The starting design is a 66-residue minibinder that lays two helices against its target, a rhodanese-like domain-containing protein from Clostridiaceae.

Target sequence: MYKDIDITESIKLIDENKDLIILDVRTEEEYKEDGYIKNAKLIPLGRLLFSIDELDGYEDSPILVYCRRGSRSMQACEILEDNGFTELYNMMGGFSKLVNEGPKELWNK

Starting design: SKLSPEERARVKKRTPRETALYAEYYPKLTEWIAENIPPDADPDFVGGLYFLLYKIVFNTVKPQDN

Folding the sequences together gives this model.
Amino acid sequence: MYKDIDITESIKLIDENKDLIILDVRTEEEYKEDGYIKNAKLIPLGRLLFSIDELDGYEDSPILVYCRRGSRSMQACEILEDNGFTELYNMMGGFSKLVNEGPKELWNK
Amino acid sequence: SKLSPEERARVKKRTPRETALYAEYYPKLTEWIAENIPPDADPDFVGGLYFLLYKIVFNTVKPQDN
Repeated sequence: MYKDIDITESIKLIDENKDLIILDVRTEEEYKEDGYIKNAKLIPLGRLLFSIDELDGYEDSPILVYCRRGSRSMQACEILEDNGFTELYNMMGGFSKLVNEGPKELWNK
Repeated sequence: SKLSPEERARVKKRTPRETALYAEYYPKLTEWIAENIPPDADPDFVGGLYFLLYKIVFNTVKPQDN
């Protein structure tokens, strides 16, 4: 079961967990053009099932999943849960909300 | 961890089969999107099409439905 967490909780999770996997499920174009959270791993939603072996060994690790607004990342959490991932966080509001309301040092453009 | 070894093994067994079915239809959906969906369409909408394909594959061929 994944948890929906707000931007404030997401920022706290990033700051307090060096071992956090940050998973960006947006398009490559969004990643390159709009910026991304520092240290995020990019796996676009449509490719996630093909690339799930890139997450081997992290099935029980905390994973923060985000997209632009929270919709695709919710869908990614469902795929990951179906595939045995046990500590999933969906970032509500997505990258858009982080850019507008969060600290600029958490992301690159 | 939150899954028993037996539960985790079952998940992995189902995943290879469903992954193969998704891989069969993924390029067909991609081609259809390229031909029919505007290139500036909302990425949420396009992502939703791939998620729907995933749900169809996962729900249609679940072991308990065989």

The binder's first helix lies over target G46, L49 and F50. Its second runs from target R69 and R72 past Q75 and I79 to D82. The structures and the effect of every mutation are computed, not measured. Each variant is made from, and compared with, the best design so far.

Binder T19, in the first helix, has no steady contact with the target. Is T19->I enhancing, neutral or detrimental for affinity?

Prediction: Enhancing, and the mutation is kept. I19 packs against target L49, probably extending the hydrophobic contact in a way the smaller, polar threonine cannot.

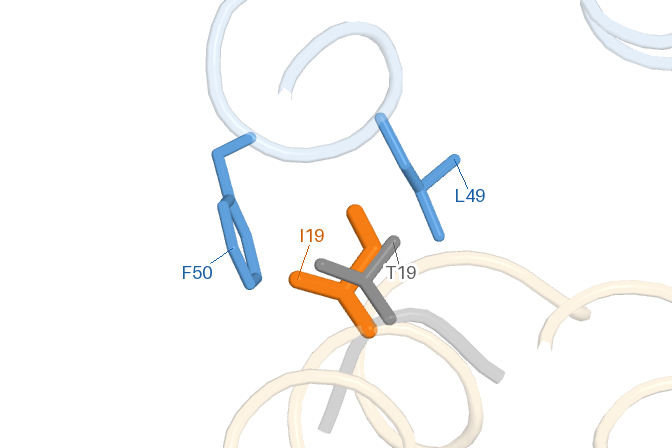
T19->I beside target L49 and F50, with the old side chain gray, the new one orange and target residues blue. Only one of the repeated predictions is pictured each time, with dashes for its possible hydrogen bonds; some don't hold up in repeat predictions, and the text doesn't count them.

Binder Y54, in the second helix, rests on target L49 and I79 and hydrogen-bonds to target D82. Is Y54->R worth making?

Prediction: No, binding is expected to fall sharply. The variant cannot be placed reliably on the target. Arginine could in principle pair with the aspartate, but is likely a poor substitute for a ring between two hydrophobic side chains.

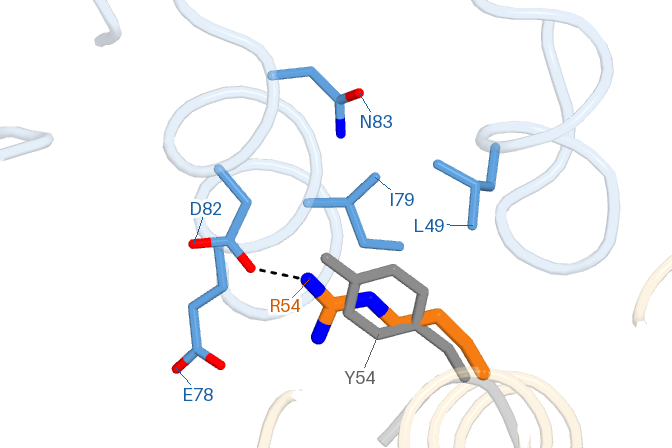
Y54->R with target L49, I79 and D82.

Binder Y26, in the first helix, lies against target G46, R47 and F50. What does Y26->K do to affinity?

Prediction: Lowers it. K26 reaches only target F50, and binder Y22 loses its hydrogen bond to the backbone of target G46. Lysine offers less packing surface, and its charge may be unwelcome near target R47.

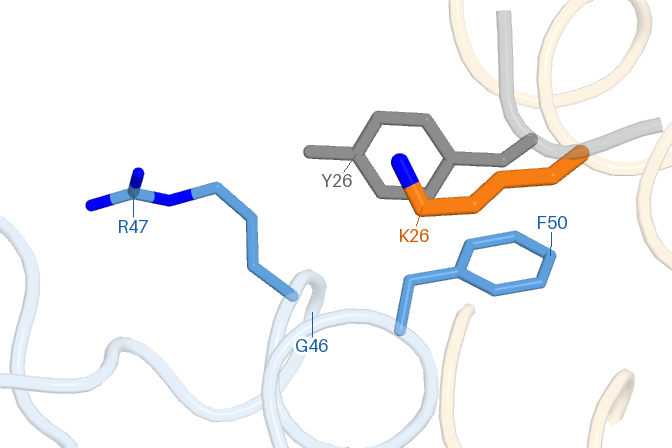
Y26->K with target G46, R47 and F50.

One turn away, binder Y22 covers target L49 and F50 and hydrogen-bonds to the backbone of target G46. Does Y22->H improve the fit?

Prediction: No, binding worsens. H22 retains only target L49, and although binder R14 now meets that leucine too, binder A23 loses target F50. Histidine seems too short to both cover the patch and reach the backbone.

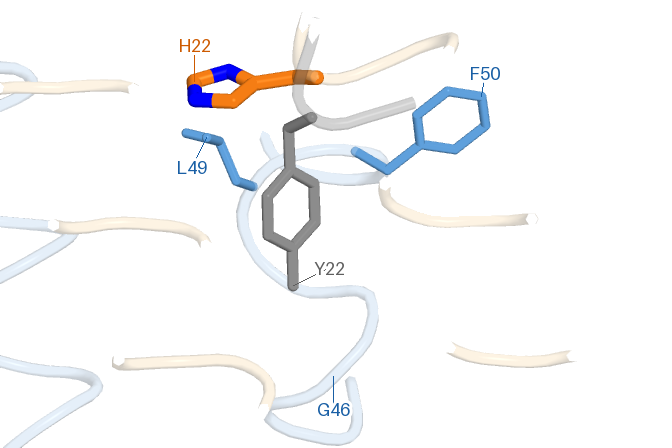
Y22->H with target G46, L49 and F50.

Binder G47, in the second helix, just grazes target L45, R72 and Q75. Does G47->D weaken or strengthen the grip?

Prediction: Weakens it greatly. D47 presses on target L45 and R72 and forms a salt bridge with the arginine, while distant binder R8 loses its hydrogen bond to the backbone of target G84. Crowding and a charge beside leucine probably cost more than the bridge returns.

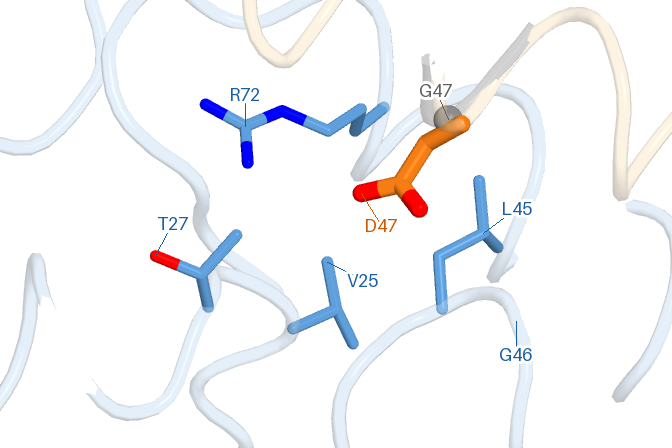
G47->D with target L45, G46 and R72.

Binder P63 sits in the tail, with no lasting target contact. Does binding survive P63->A intact?

Prediction: Yes, about unchanged, so proline stays. A63 also remains off the target. Binder R14 picks up contacts with target L49 and N83, to no evident benefit.

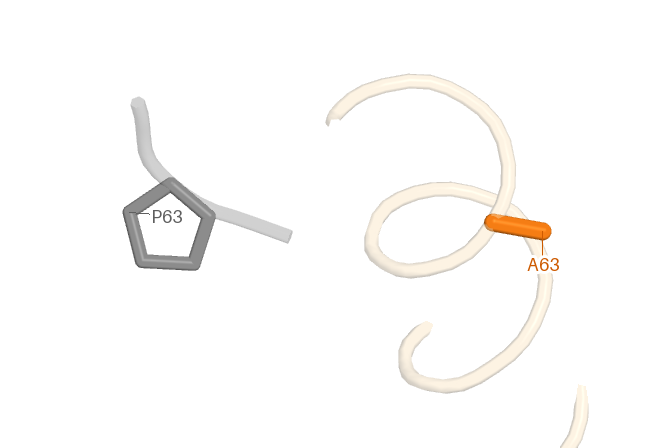
P63->A, with the old binder laid onto the new pose and no target residue close enough to draw.

Binder F51, in the second helix, sits against target Q75, E78 and I79. Would F51->P enhance affinity, harm it or leave it alone?

Prediction: Harm it severely. P51 touches target L45 and Q75 but loses E78 and I79. Proline removes the ring and cannot donate a backbone hydrogen bond, so it may also distort the helix.

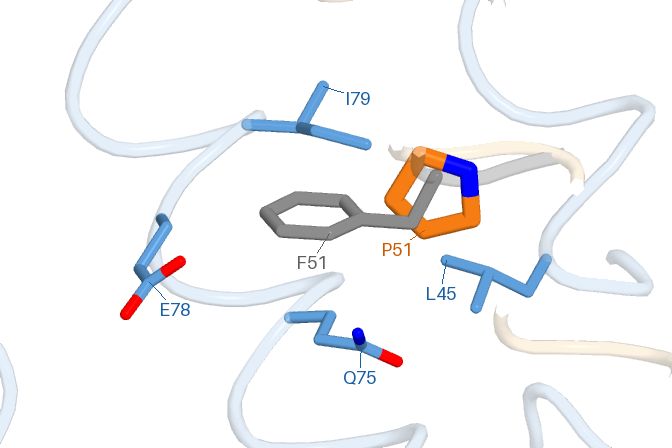
F51->P with target L45, Q75, E78 and I79.

Binder D42, in the loop before the second helix, now only brushes target R69. Is there anything to gain from D42->W?

Prediction: No, a large loss is expected. W42 finds no steady partner, and binder D44 loses its salt bridge to target R72, despite new contacts from binder R14 and P43. The aspartate may stabilize the start of the helix and complement the nearby positive charge.

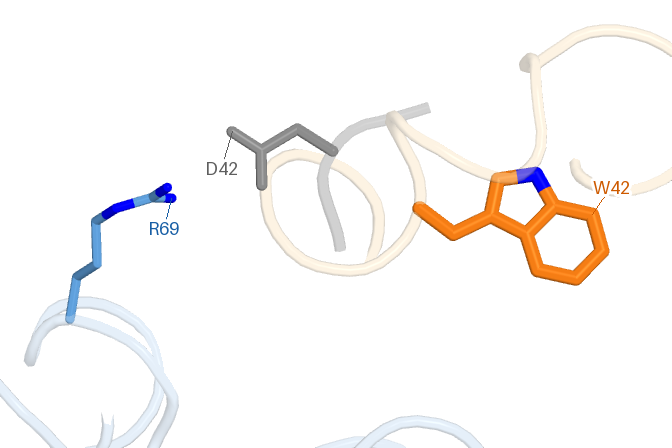
D42->W near target R69.

Binder D44, early in the second helix, forms a salt bridge with target R72. How does D44->W affect affinity?

Prediction: Lowers it drastically. No dependable bound arrangement emerges. A bulky, uncharged ring presumably cannot replace a carboxylate facing the target's arginines.

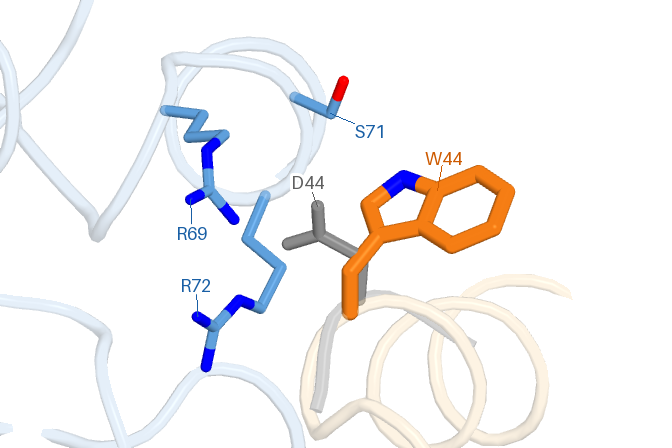
D44->W with target R69, S71 and R72.

Binder E18, in the first helix, holds no steady contact with the target. Does E18->V make the surfaces more complementary?

Prediction: Yes, binding improves greatly, and the mutation joins T19->I. V18 only skims target L49, and binder Y54 gains a hydrogen bond to target N83. These small changes hardly explain so large a gain; removing a charge from the edge of the hydrophobic patch may contribute.

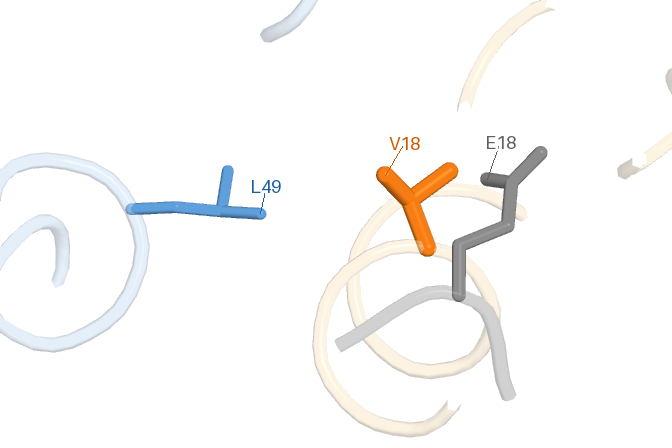
E18->V near target L49.

Binder Y50, in the second helix, leans on target G46. Does Y50->V tighten or loosen the hold?

Prediction: Neither to any real extent, so tyrosine stays. V50 still meets target G46, suggesting that this contact needs no ring.

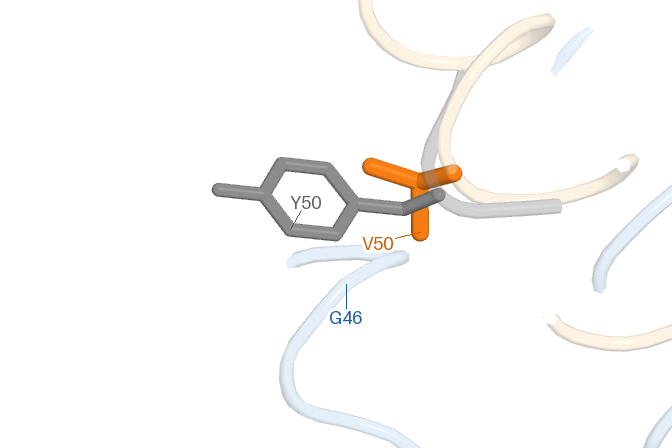
Y50->V beside target G46.

Binder F58, late in the second helix, rests against target D82. Does binding hold up after F58->M?

Prediction: Yes, at about the same level, and the mutation is not kept. M58 still covers target D82, and binder R14 hydrogen-bonds to that residue's backbone. Binder Y26 loses target R47 and binder Y54 its bond to target N83, so neither contact looks essential.

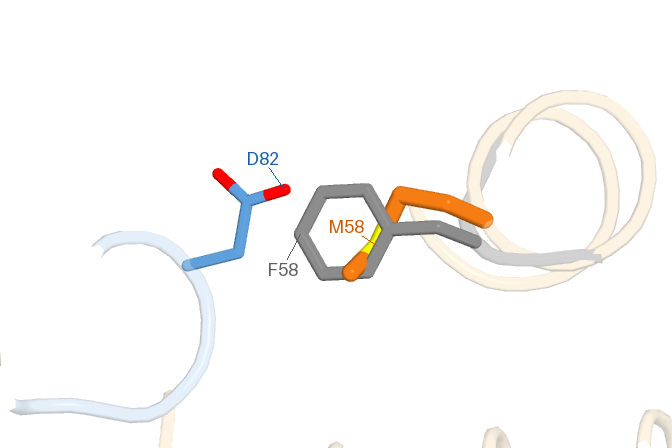
F58->M beside target D82.

Binder G48, in the second helix, makes only glancing contact with target Q75. Is G48->Q helpful, neutral or harmful for affinity?

Prediction: Neutral, so glycine stays. Q48 touches target Q75 just as lightly. Unlike its neighbor at binder position 47, this glycine appears to have room for a side chain.

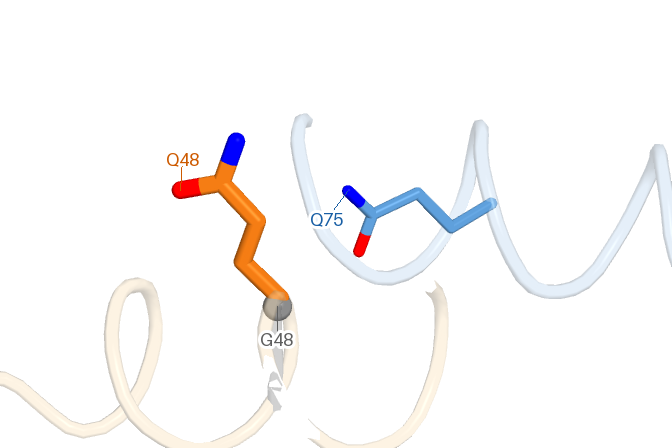
G48->Q near target Q75.

In the best design so far, binder Y26 lies on target R47 and F50. Is Y26->F worthwhile?

Prediction: Not for binding, where little change is expected, and it is set aside. F26 holds both contacts. Together with the lysine variant, this suggests that the ring matters and the hydroxyl does not.

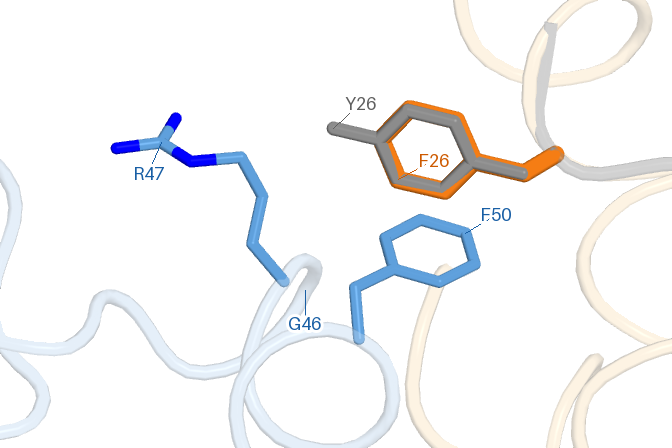
Y26->F with target G46, R47 and F50.

Binder P43 opens the second helix and touches target E30. What happens to affinity with P43->R?

Prediction: Nothing meaningful, so proline remains. R43 meets target T27 as well as E30, but forms no salt bridge. Nearby target arginines may offset any attraction to the glutamate.

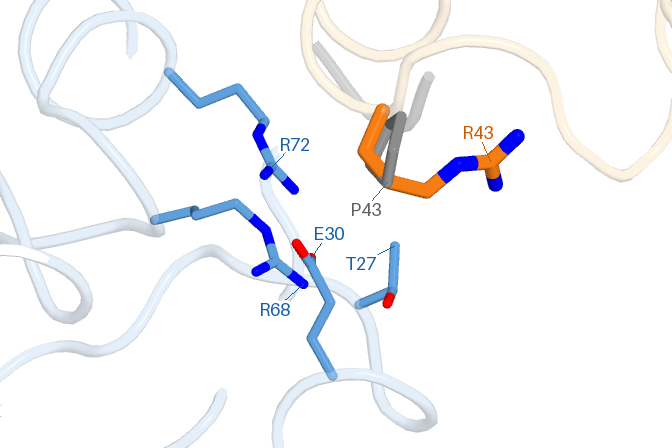
P43->R with target T27, E30, R68 and R72.

Binder F51 still spans target Q75, E78 and I79. Does F51->Y give a better fit?

Prediction: No, binding is essentially unchanged, and phenylalanine stays. Y51 preserves the packing and adds a hydrogen bond to target E78. That bond may merely replace bonds to water, leaving the ring to do the work.

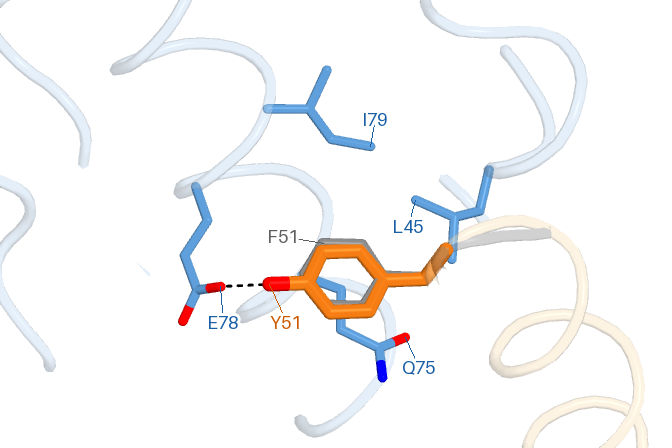
F51->Y with target Q75, E78 and I79.

Binder F58 has target D82 as its packing partner. Is the grip stronger or weaker with F58->K?

Prediction: About the same, so the mutation is dropped. K58 forms salt bridges with target E78 and D82, while binder Y26 and Y54 lose the same contacts as with methionine. Charge pairs at the rim probably gain little once the cost of shedding water is paid.

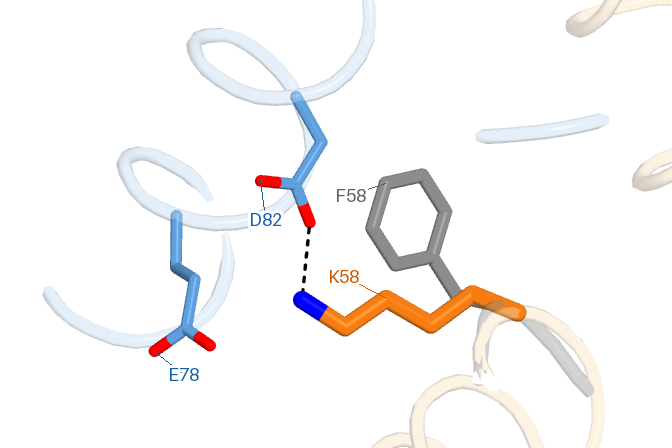
F58->K with target E78 and D82.

Binder K2, in the opening loop, lies against target D60. Does binding come through K2->P intact?

Prediction: Yes, with no real change, and lysine stays. P2 also rests on target D60, so the positive charge seems dispensable here.

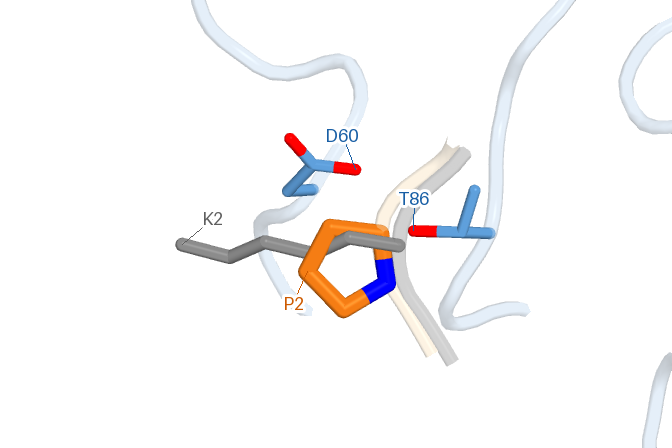
K2->P with target D60 and T86.

The best design overall carries E18->V/T19->I. It is predicted to bind far better than the starting design, with a confidently modelled interface.

Final design: SKLSPEERARVKKRTPRVIALYAEYYPKLTEWIAENIPPDADPDFVGGLYFLLYKIVFNTVKPQDN

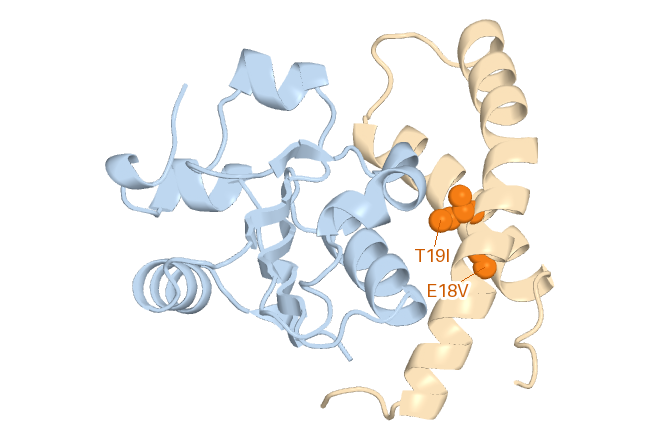
The whole final complex, with the target pale blue, the binder pale orange and the side chains changed by E18->V/T19->I as orange spheres.

For this target, the predictions favor nonpolar cover around target L49 and F50: valine and isoleucine at binder positions 18 and 19, tyrosine at 22, and either tyrosine or phenylalanine at 26. Along the second helix, they favor a ring at binder position 51 over target Q75, E78 and I79, and tyrosine at 54, which joins the hydrophobic patch to target D82. Near target R69 and R72, they favor keeping aspartate at binder positions 42 and 44 and glycine at 47.

Binder positions 2, 43, 48, 50, 58 and 63 tolerate the replacements tried, and added salt bridges or hydrogen bonds do not by themselves promise better predicted binding. The changes to avoid in the binder are positive charges replacing the rings at 26 and 54, histidine at 22, aspartate at 47, proline at 51, and tryptophan in place of the aspartates at 42 and 44.